Designing a minibinder against an Acidobacteriota oxidoreductase-like protein

This site asks a binder to handle two kinds of chemistry at once: tyrosine and proline rings offer surface to bury, while nearby acidic and basic side chains need water or polar partners. The target is a Gfo/Idh/MocA-like oxidoreductase N-terminal domain-containing protein from Acidobacteriota, and the binder has 69 residues, with two helices at the interface. Every structure and binding outcome here is computed, not measured.

Target sequence: MKTIPAVLFTLLAGLPVTAADLRLGLVGTDTSHVTAFARLLNDPAVPDHVPGARITAAYKGGTADNPTSSKYVEKYAEELRSKWGVEIVPRIEDLCGKVDAILLTSVDGRPHLEEARRIFTCRKPVWIDKPLASTLEDAREIARLARQSGVTWWTSSSLRFADMTTRLKSDGITGVITWGPGPFEEHHHLDLSWYAIHPIEMLYTLMGPGCVEVTRTYTEDADVITGRWKDGRIGTARAARPYGTYGAVVFRGKEVLQSDPKASVGYRGLVVEIVNSFRAGTIPVPVEESLEIFSFMDAALRSKQSGGAPQTLR

Starting binder: MLTQEEKIENFIEESKLLKKKYERNMADLKEKMEESKDDAEFQEFLKAQMAYATRMYERRMKKAAEKLN

Modelled complex:
């Protein structure tokens, strides 16, 4: 069904009509995500290629006091340019006329608010990489600015769409335990937003929204963060230090289902959802859920500061 | 009240546990480094986690030794 709709009008209007690749712009070239995404999108010869979009332009950005950023922003920009044919632009606003949608991929969450403010002037669909922000206040302001500008946008960890997580989604889930790595980055006020957001995003993918109270047990080796949902369910994320593996357990009636430890935690599932979202104009993760995740991490921080006392989401 | 001999025995046992935990953490990180050689950013991230594990081990060993006093 690749015939031009003007030539054949069918009741199959629900089938996707493949057009030329969407042109995607990057803001921030300081993460290995951008080269991984470019490989999946721009090289049709790789076996895990994702069709429908191509990265065509990028703004470098960078955060000088974050060594993860400052060491690699130029290197990945050069790789994007030389290997993937990506045009490097001197200003975020230069993307507006060159692309159909924008990926905010700066690795540090602190610049995301000001980067998003400029990105939203393009009035193009936007996906924002984790962490959405480094504070609850900035996360809320990003959402407010997007709404004010009429821009469709969403954010997620790649773990939300990894096989490890998606294979466990179902109706009737009565409880969830997730785990993953949880190192901190010193400049992020919400300490869980840097890396522990991955098992927290897995938790929310399986539980859904509705958490009202959080209790956090912290040691240098690990965090256990337990949420109480308004419908009576309990959801828990564990974050390990210095690093850790990913996984989940789902409770469903009489069943206890565990993730396959060999299931993919790679980016392909996320990249597919990003392309589908931009082409269909859909939002796979409701903004309200993403903001609740930040409220969850804010409550977790207050619980840690209070010796592990329960804290309500605000 | 612990005798000096009991304090020494407790230190020996705690030190063994701390060393095993450190060695396990380092082995896991080194294995992840081998799996990710083409990701320079992630290599640097993993080196930072190795440094964290080392600082945690050294601090805990120092605290354990202070109990001998």
């Amino acid at each position: 069904m690749k015939t031009i709709p003007a030539v054949l009008f069918t009741l199959l209007a629900g089938l996707p009509v493949t057009a030329a690749d969407l042109r995607l712009g990057l803001v921030g070239t300081d993460t290995s995500h951008v080269t991984a995404f470019a490989r999946l999108l721009n090289d049709p010869a790789v076996p895990d290629h994702v069709p429908g979009a191509r990265i065509t332009a990028a703004y470098k950005g960078g955060t000088a006091d974050n060594p993860t950023s400052s060491k690699y922003v130029e290197k990945y920009a050069e790789e994007l340019r030389s290997k993937w044919g990506v045009e490097i632009v001197p200003r975020i606003e230069d993307l507006c006329g060159k692309v159909d949608a924008i990926l905010l991929t700066s690795v540090d969450g602190r610049p995301h608010l000001e980067e998003a403010r400029r990105i939203f002037t393009c009035r193009k669909p936007v996906w924002i990489d984790k962490p959405l922000a480094s504070t609850l206040e900035d996360a809320r302001e990003i959402a407010r600015l997007a709404r004010q500008s009429g821009v469709t946008w969403w954010t997620s960890s790649s773990l939300r769409f990894a096989d490890m997580t998606t294979r466990l989604k179902s109706d009737g889930i009565t409880g969830v335990i997730t785990w993953g790595p949880g190192p901190f980055e010193e400049h992020h006020h919400l300490d869980l937003s840097w890396y522990a957001i991955h098992p927290i995003e897995m938790l929310y993918t399986l539980m859904g929204p509705g958490c009202v109270e959080v209790t956090r047990t912290y040691t240098e080796d690990a965090d256990v963060i337990t949420g109480r949902w308004k419908d009576g369910r309990i959801g828990t994320a564990r974050a390990a230090r210095p690093y850790g593996t990913y996984g989940a357990v789902v409770f469903r009636g009489k069943e206890v289902l565990q993730s396959d430890p060999k299931a993919s935690v790679g980016y392909r599932g996320l990249v597919v959802e990003i392309v589908n979202s931009f082409r269909a104009g859909t939002i796979p993760v409701p903004v309200e859920e993403s903001l609740e995740i930040f409220s969850f991490m804010d409550a977790a921080l207050r619980s840690k500061q209070s010796g592990g006392a329960p804290q309500t989401l605000r | 009240m612990l005798t000096q001999e009991e304090k020494i025995e407790n230190f020996i046992e705690e030190s063994k546990l701390l060393k095993k935990k450190y060695e396990r953490n380092m082995a896991d990180l080194k294995e992840k480094m081998e799996e990710s050689k083409d990701d320079a950013e992630f290599q640097e991230f993993l080196k930072a986690q190795m440094a964290y594990a080392t600082r945690m081990y050294e601090r805990r060993m120092k605290k354990a030794a202070e109990k001998l006093n």

Each step mutates the parent sequence, meaning the best binder so far.

1. D28L and R60Q come together. Binder Asp28 on helix 1 has no stable partner, while Arg60 on helix 2 forms salt bridges with target Glu220 and Asp221. The pair is predicted to improve binding and is carried forward. Leu28 rests against target Tyr243 and Gly244, and Gln60 hydrogen-bonds to both acids. Added nonpolar contact may help, but neither mutation can be credited alone.

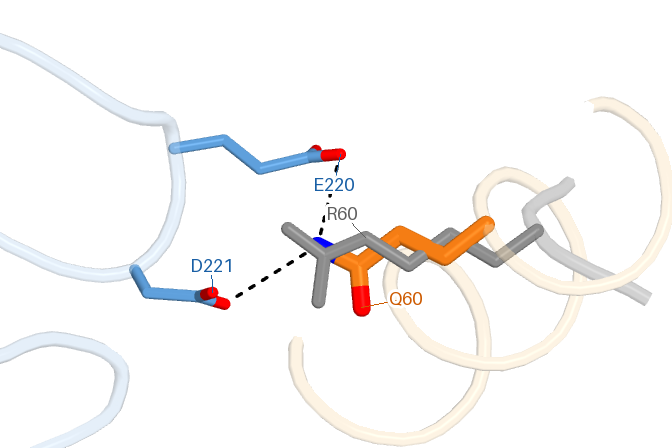
R60Q beside target Glu220 and Asp221, with the old side chain gray, the new one orange and target residues blue. In every panel, a dashed line is a polar contact in that particular model; only those that persist from model to model count as bonds in the text.

2. M56L replaces a helix 2 methionine lying against target Glu220 and Asp221. Predicted binding is about the same, so the parent sequence stays. Leucine reaches only Glu220, suggesting that the Asp221 contact here is worth little.

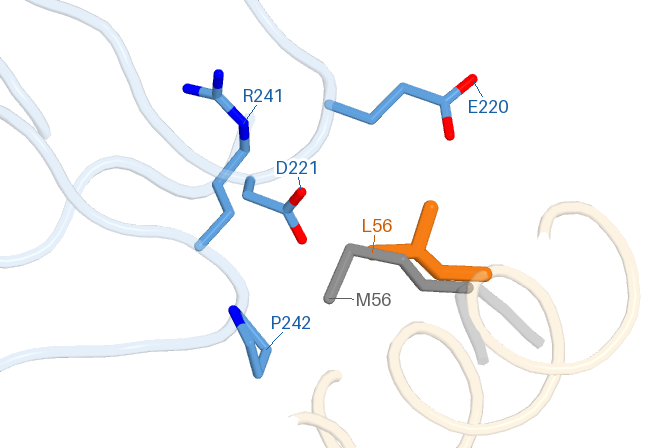
M56L with target Glu220, Asp221, Arg241 and Pro242.

3. Q49R changes a helix 2 glutamine that sits against target Pro183 and Pro242. The calculation strongly disfavors it and finds no reliable binding arrangement. A longer, charged side chain probably fits poorly between these rings, and Gln49 stays.

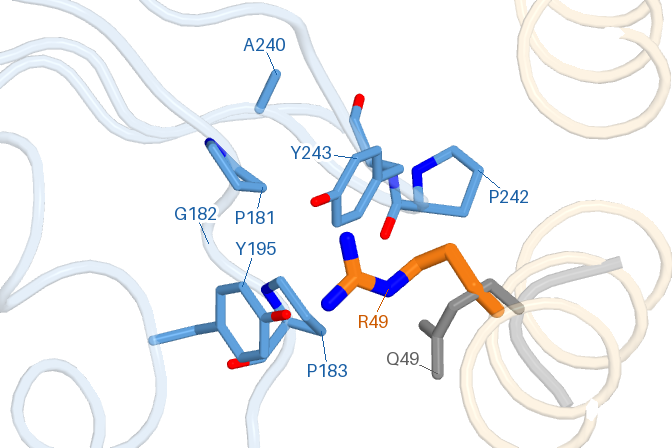
Q49R laid onto the earlier design's pose, near target Pro183, Tyr195, Pro242 and Tyr243.

4. F45D puts aspartate where a helix 2 phenylalanine meets target Pro183, Tyr195 and Tyr243. It is predicted to impair binding severely and is dropped. The binder cannot be placed with confidence, plausibly because a small, water-seeking carboxylate cannot replace a ring in this hydrophobic cluster.

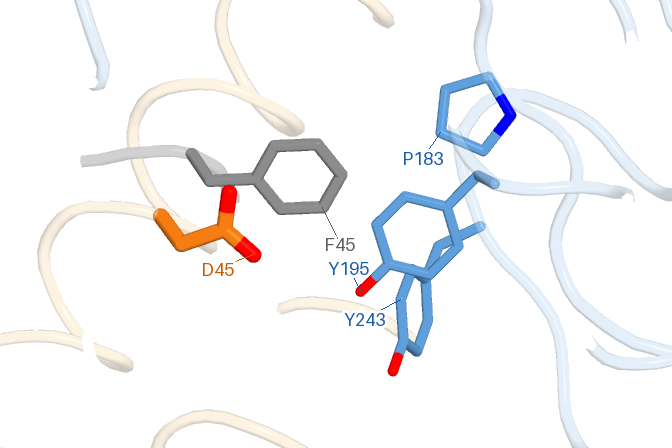
F45D with target Pro183, Tyr195 and Tyr243.

5. Y52F removes the hydroxyl from a helix 2 tyrosine that touches target Pro242 and hydrogen-bonds to the Glu220 backbone. This mutation is favored by the calculation and joins the parent sequence. Phe52 lies against target Arg241 and Pro242, and binder Glu44 regains a salt bridge to target Lys71 that was lost in step 1. Perhaps the hydrogen bond did not repay the cost of taking the hydroxyl out of water.

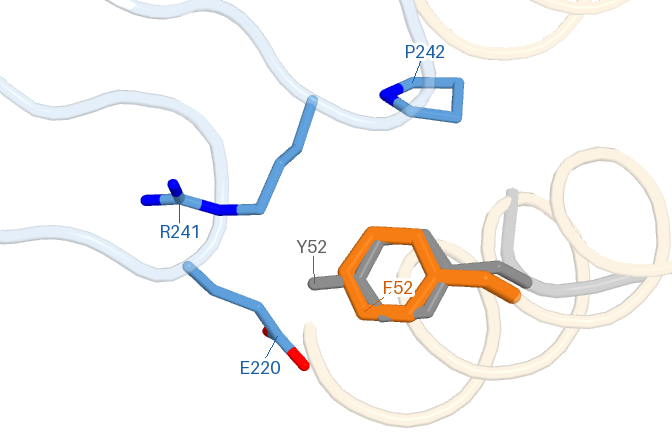
Y52F with target Glu220, Arg241 and Pro242.

6. A40P alters an alanine early in helix 2 that touches target Tyr72 and makes a backbone hydrogen bond to it. The prediction hardly moves, and Ala40 stays. Proline keeps the hydrogen bond without the packing, which therefore seems dispensable.

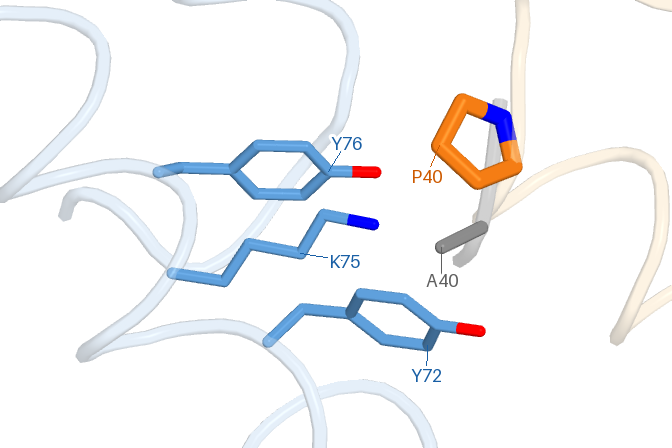
A40P with target Tyr72, Lys75 and Tyr76.

7. A40L and M56F enlarge the binder residues touching target Tyr72 and the Glu220/Asp221 pair, respectively. The combination is strongly disfavored by the calculation and discarded. No dependable complex emerges. Crowding is possible at either position, but the two effects cannot be separated.

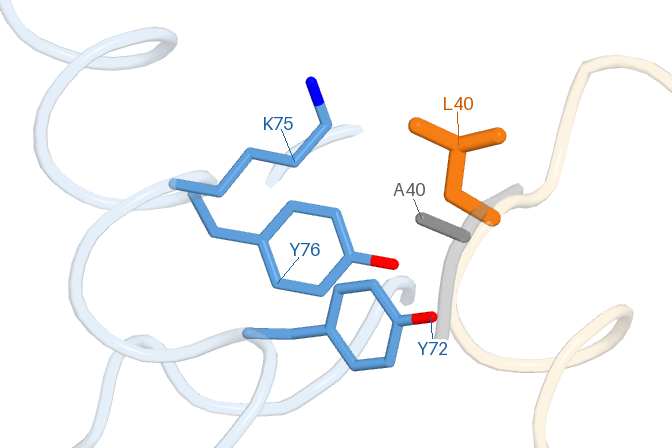
A40L with target Tyr72, Lys75 and Tyr76.

8. Q49V and F52W change binder Gln49, now touching target Pro183, and binder Phe52, touching target Arg241 and Pro242. Together they are predicted to impair binding greatly, leaving no trustworthy pose, and neither is kept. Valine is a poor helix former and tryptophan may be too large, so either could be responsible.

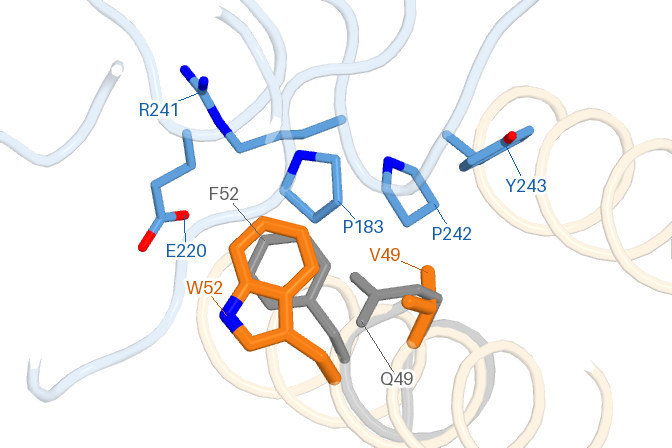
Q49V and F52W with target Pro183, Glu220, Arg241, Pro242 and Tyr243.

9. A40K puts a long, charged side chain in place of the alanine beside target Tyr72. The calculation is essentially indifferent, so the parent sequence stands. Like proline, lysine retains only the backbone hydrogen bond, which may be why such different side chains are tolerated.

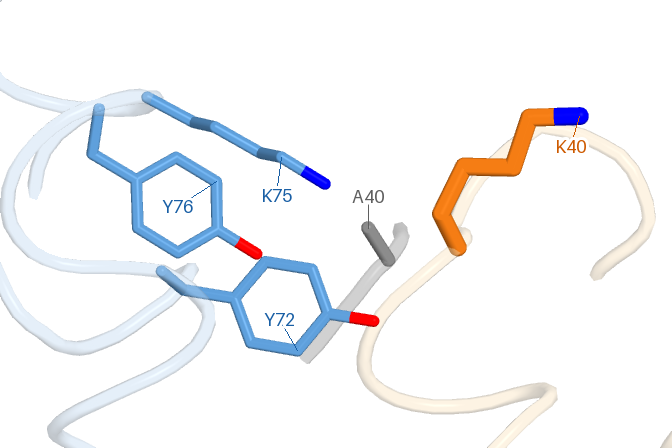
A40K with target Tyr72, Lys75 and Tyr76.

10. K21M neutralizes a helix 1 lysine that lies against target Asp221 in a salt bridge. It is predicted to impair binding, and Lys21 stays. Methionine only grazes Asp221, and binder Gln60 loses its hydrogen bond to that residue too. Since methionine is similar in size, the missing charge is the likely cause.

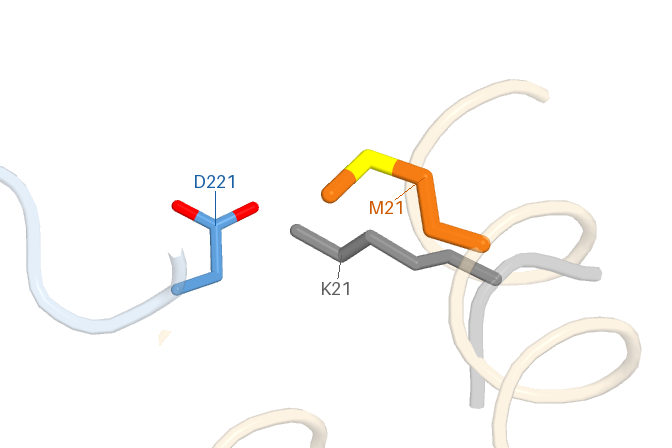
K21M with target Asp221.

11. F45W expands the ring seated among target Pro183, Tyr195 and Tyr243. The calculation disfavors it, and Phe45 stays. Tryptophan keeps those partners, but binder Asp39 loses a hydrogen bond to target Ser32, while binder Glu41 leaves target Thr68 and changes its bonding to target Tyr76. The extra bulk may displace the start of helix 2.

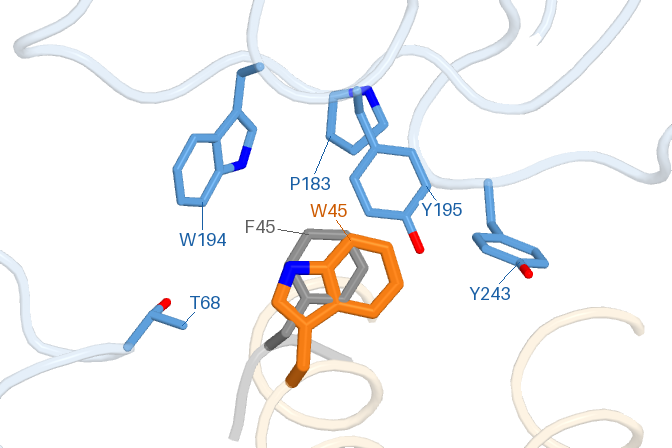
F45W with target Thr68, Pro183, Trp194, Tyr195 and Tyr243.

12. F52D and M56L replace the ring on target Arg241 and Pro242 and the methionine on target Glu220 and Asp221. This pair is predicted to impair binding sharply and is dropped. Asp52 finds no lasting contact, and Leu56 touches only Glu220. Losing the ring while adding negative charge near the target's acids is a plausible cause.

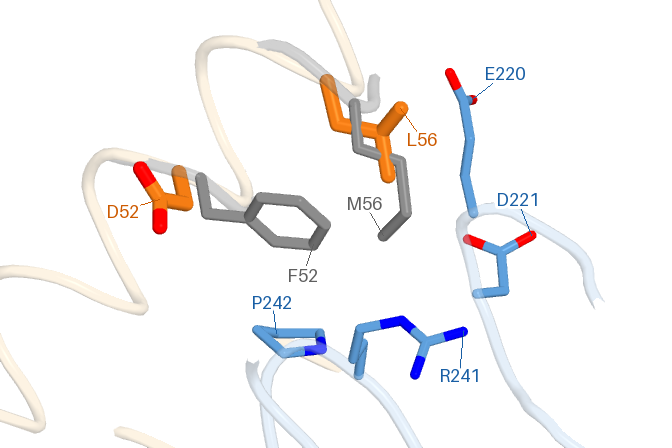
F52D and M56L with target Glu220, Asp221, Arg241 and Pro242.

13. M56L now comes alone, again replacing the methionine against target Glu220 and Asp221. Predicted binding is about unchanged, and Met56 stays. Leucine again keeps only Glu220, apparently at little cost, which points to F52D as the damaging mutation in step 12.

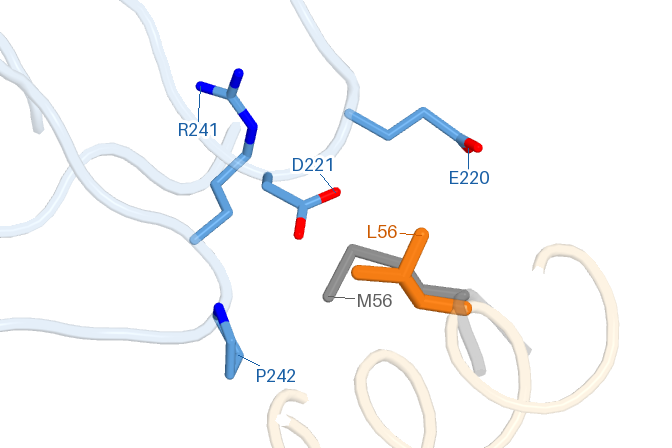
M56L beside target Glu220, Asp221, Arg241 and Pro242.

14. E44A trims a helix 2 glutamate that pairs with target Lys71 and leans on Tyr72. The calculation shows no real preference, so the parent sequence is retained. Alanine loses the salt bridge and merely brushes Tyr72. The flexible glutamate's ion pair may gain little over contact with water.

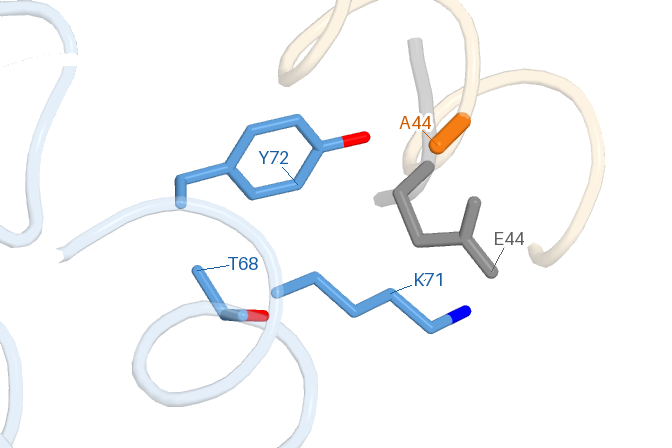
E44A with target Thr68, Lys71 and Tyr72.

15. F42I swaps a helix 2 ring resting on target Tyr243 for a branched side chain. It is disfavored by the calculation and left behind. Ile42 loses Tyr243 and scarcely reaches target Ser32, while contacts at binder Asp39 and Glu41 rearrange. Isoleucine probably lacks the reach and flat face needed to meet the tyrosine.

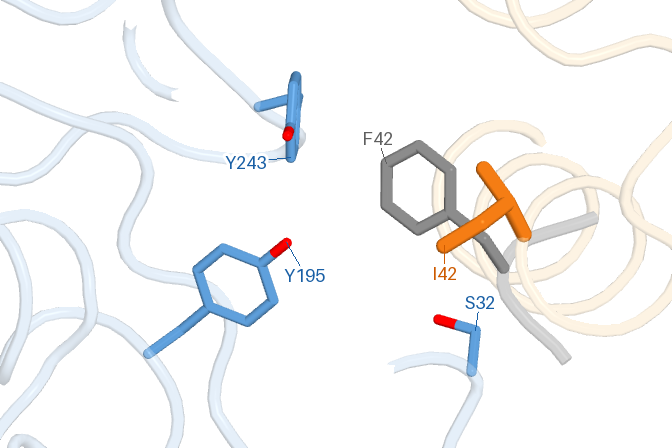
F42I with target Ser32, Tyr195 and Tyr243.

16. L28N makes the binder residue against target Tyr243 and Gly244 polar. Little changes in predicted binding, and Leu28 stays. Asn28 has no consistent partner, and binder Leu29 also loses Tyr243. The gain in step 1 may therefore owe more to removing Asp28's charge, or to R60Q, than to leucine packing.

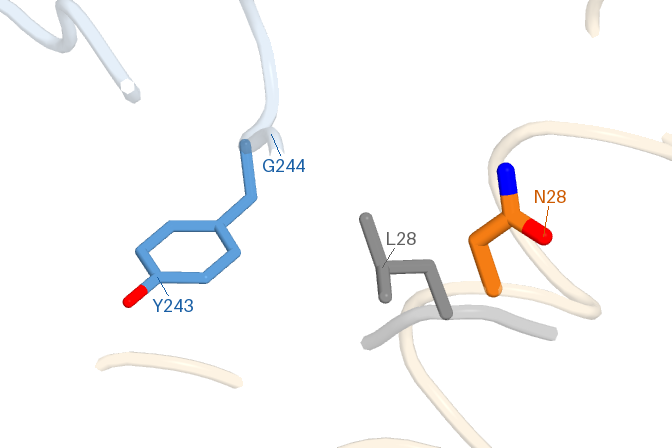
L28N with target Tyr243 and Gly244.

17. E44D shortens the acid that pairs with target Lys71 and touches Tyr72. It is predicted to improve binding and is kept. Asp44 preserves both contacts and adds a hydrogen bond to Tyr72, as does the backbone of binder Glu41, although binder Asp39 loses its bond to target Ser32. Since alanine was neutral here, the benefit likely comes from this rearranged network more than from charge alone.

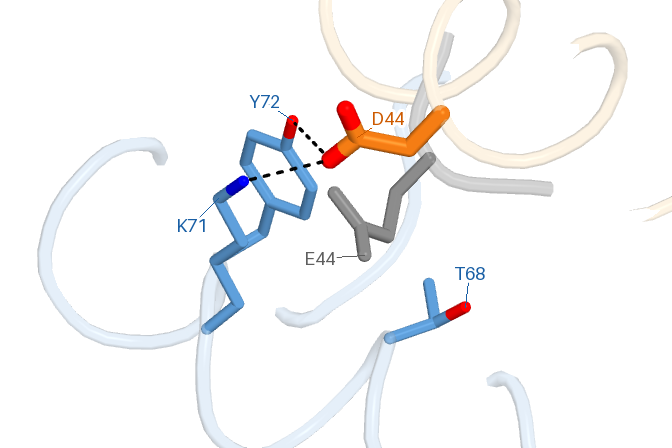
E44D with target Thr68, Lys71 and Tyr72.

The best design carries D28L, E44D, Y52F and R60Q. The calculation strongly favors it over the start and models its interface with confidence.

Final binder: MLTQEEKIENFIEESKLLKKKYERNMALLKEKMEESKDDAEFQDFLKAQMAFATRMYERQMKKAAEKLN

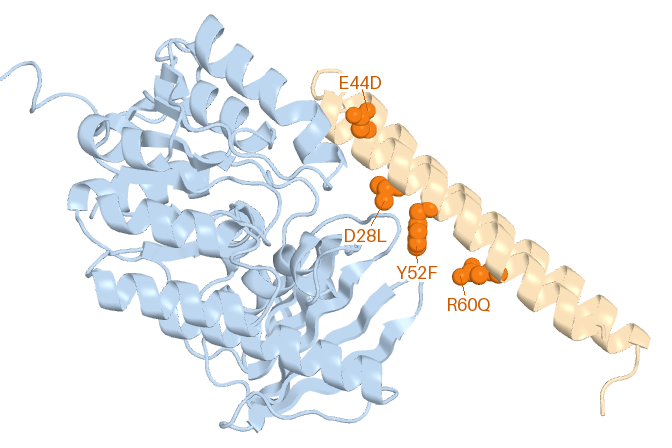
The final complex, with the target pale blue, the binder pale orange and side chains that differ from the start as orange spheres.

For this target, the predictions favor phenylalanines at binder positions 42, 45 and 52, covering target Pro183, Tyr195, Arg241, Pro242 and Tyr243, with binder Gln49 beside the prolines. On either side, they favor binder Lys21 against target Asp221 and the short acid of binder Asp44 against target Lys71 and Tyr72. Binder positions 28, 40 and 56 tolerate some variation, and Gln60 is supported only together with Leu28.

The predictions argue against aspartate at binder positions 45 or 52, tryptophan at 45, isoleucine at 42, arginine at 49 and loss of the charge at 21. They also disfavor A40L with M56F and Q49V with F52W, though only as pairs.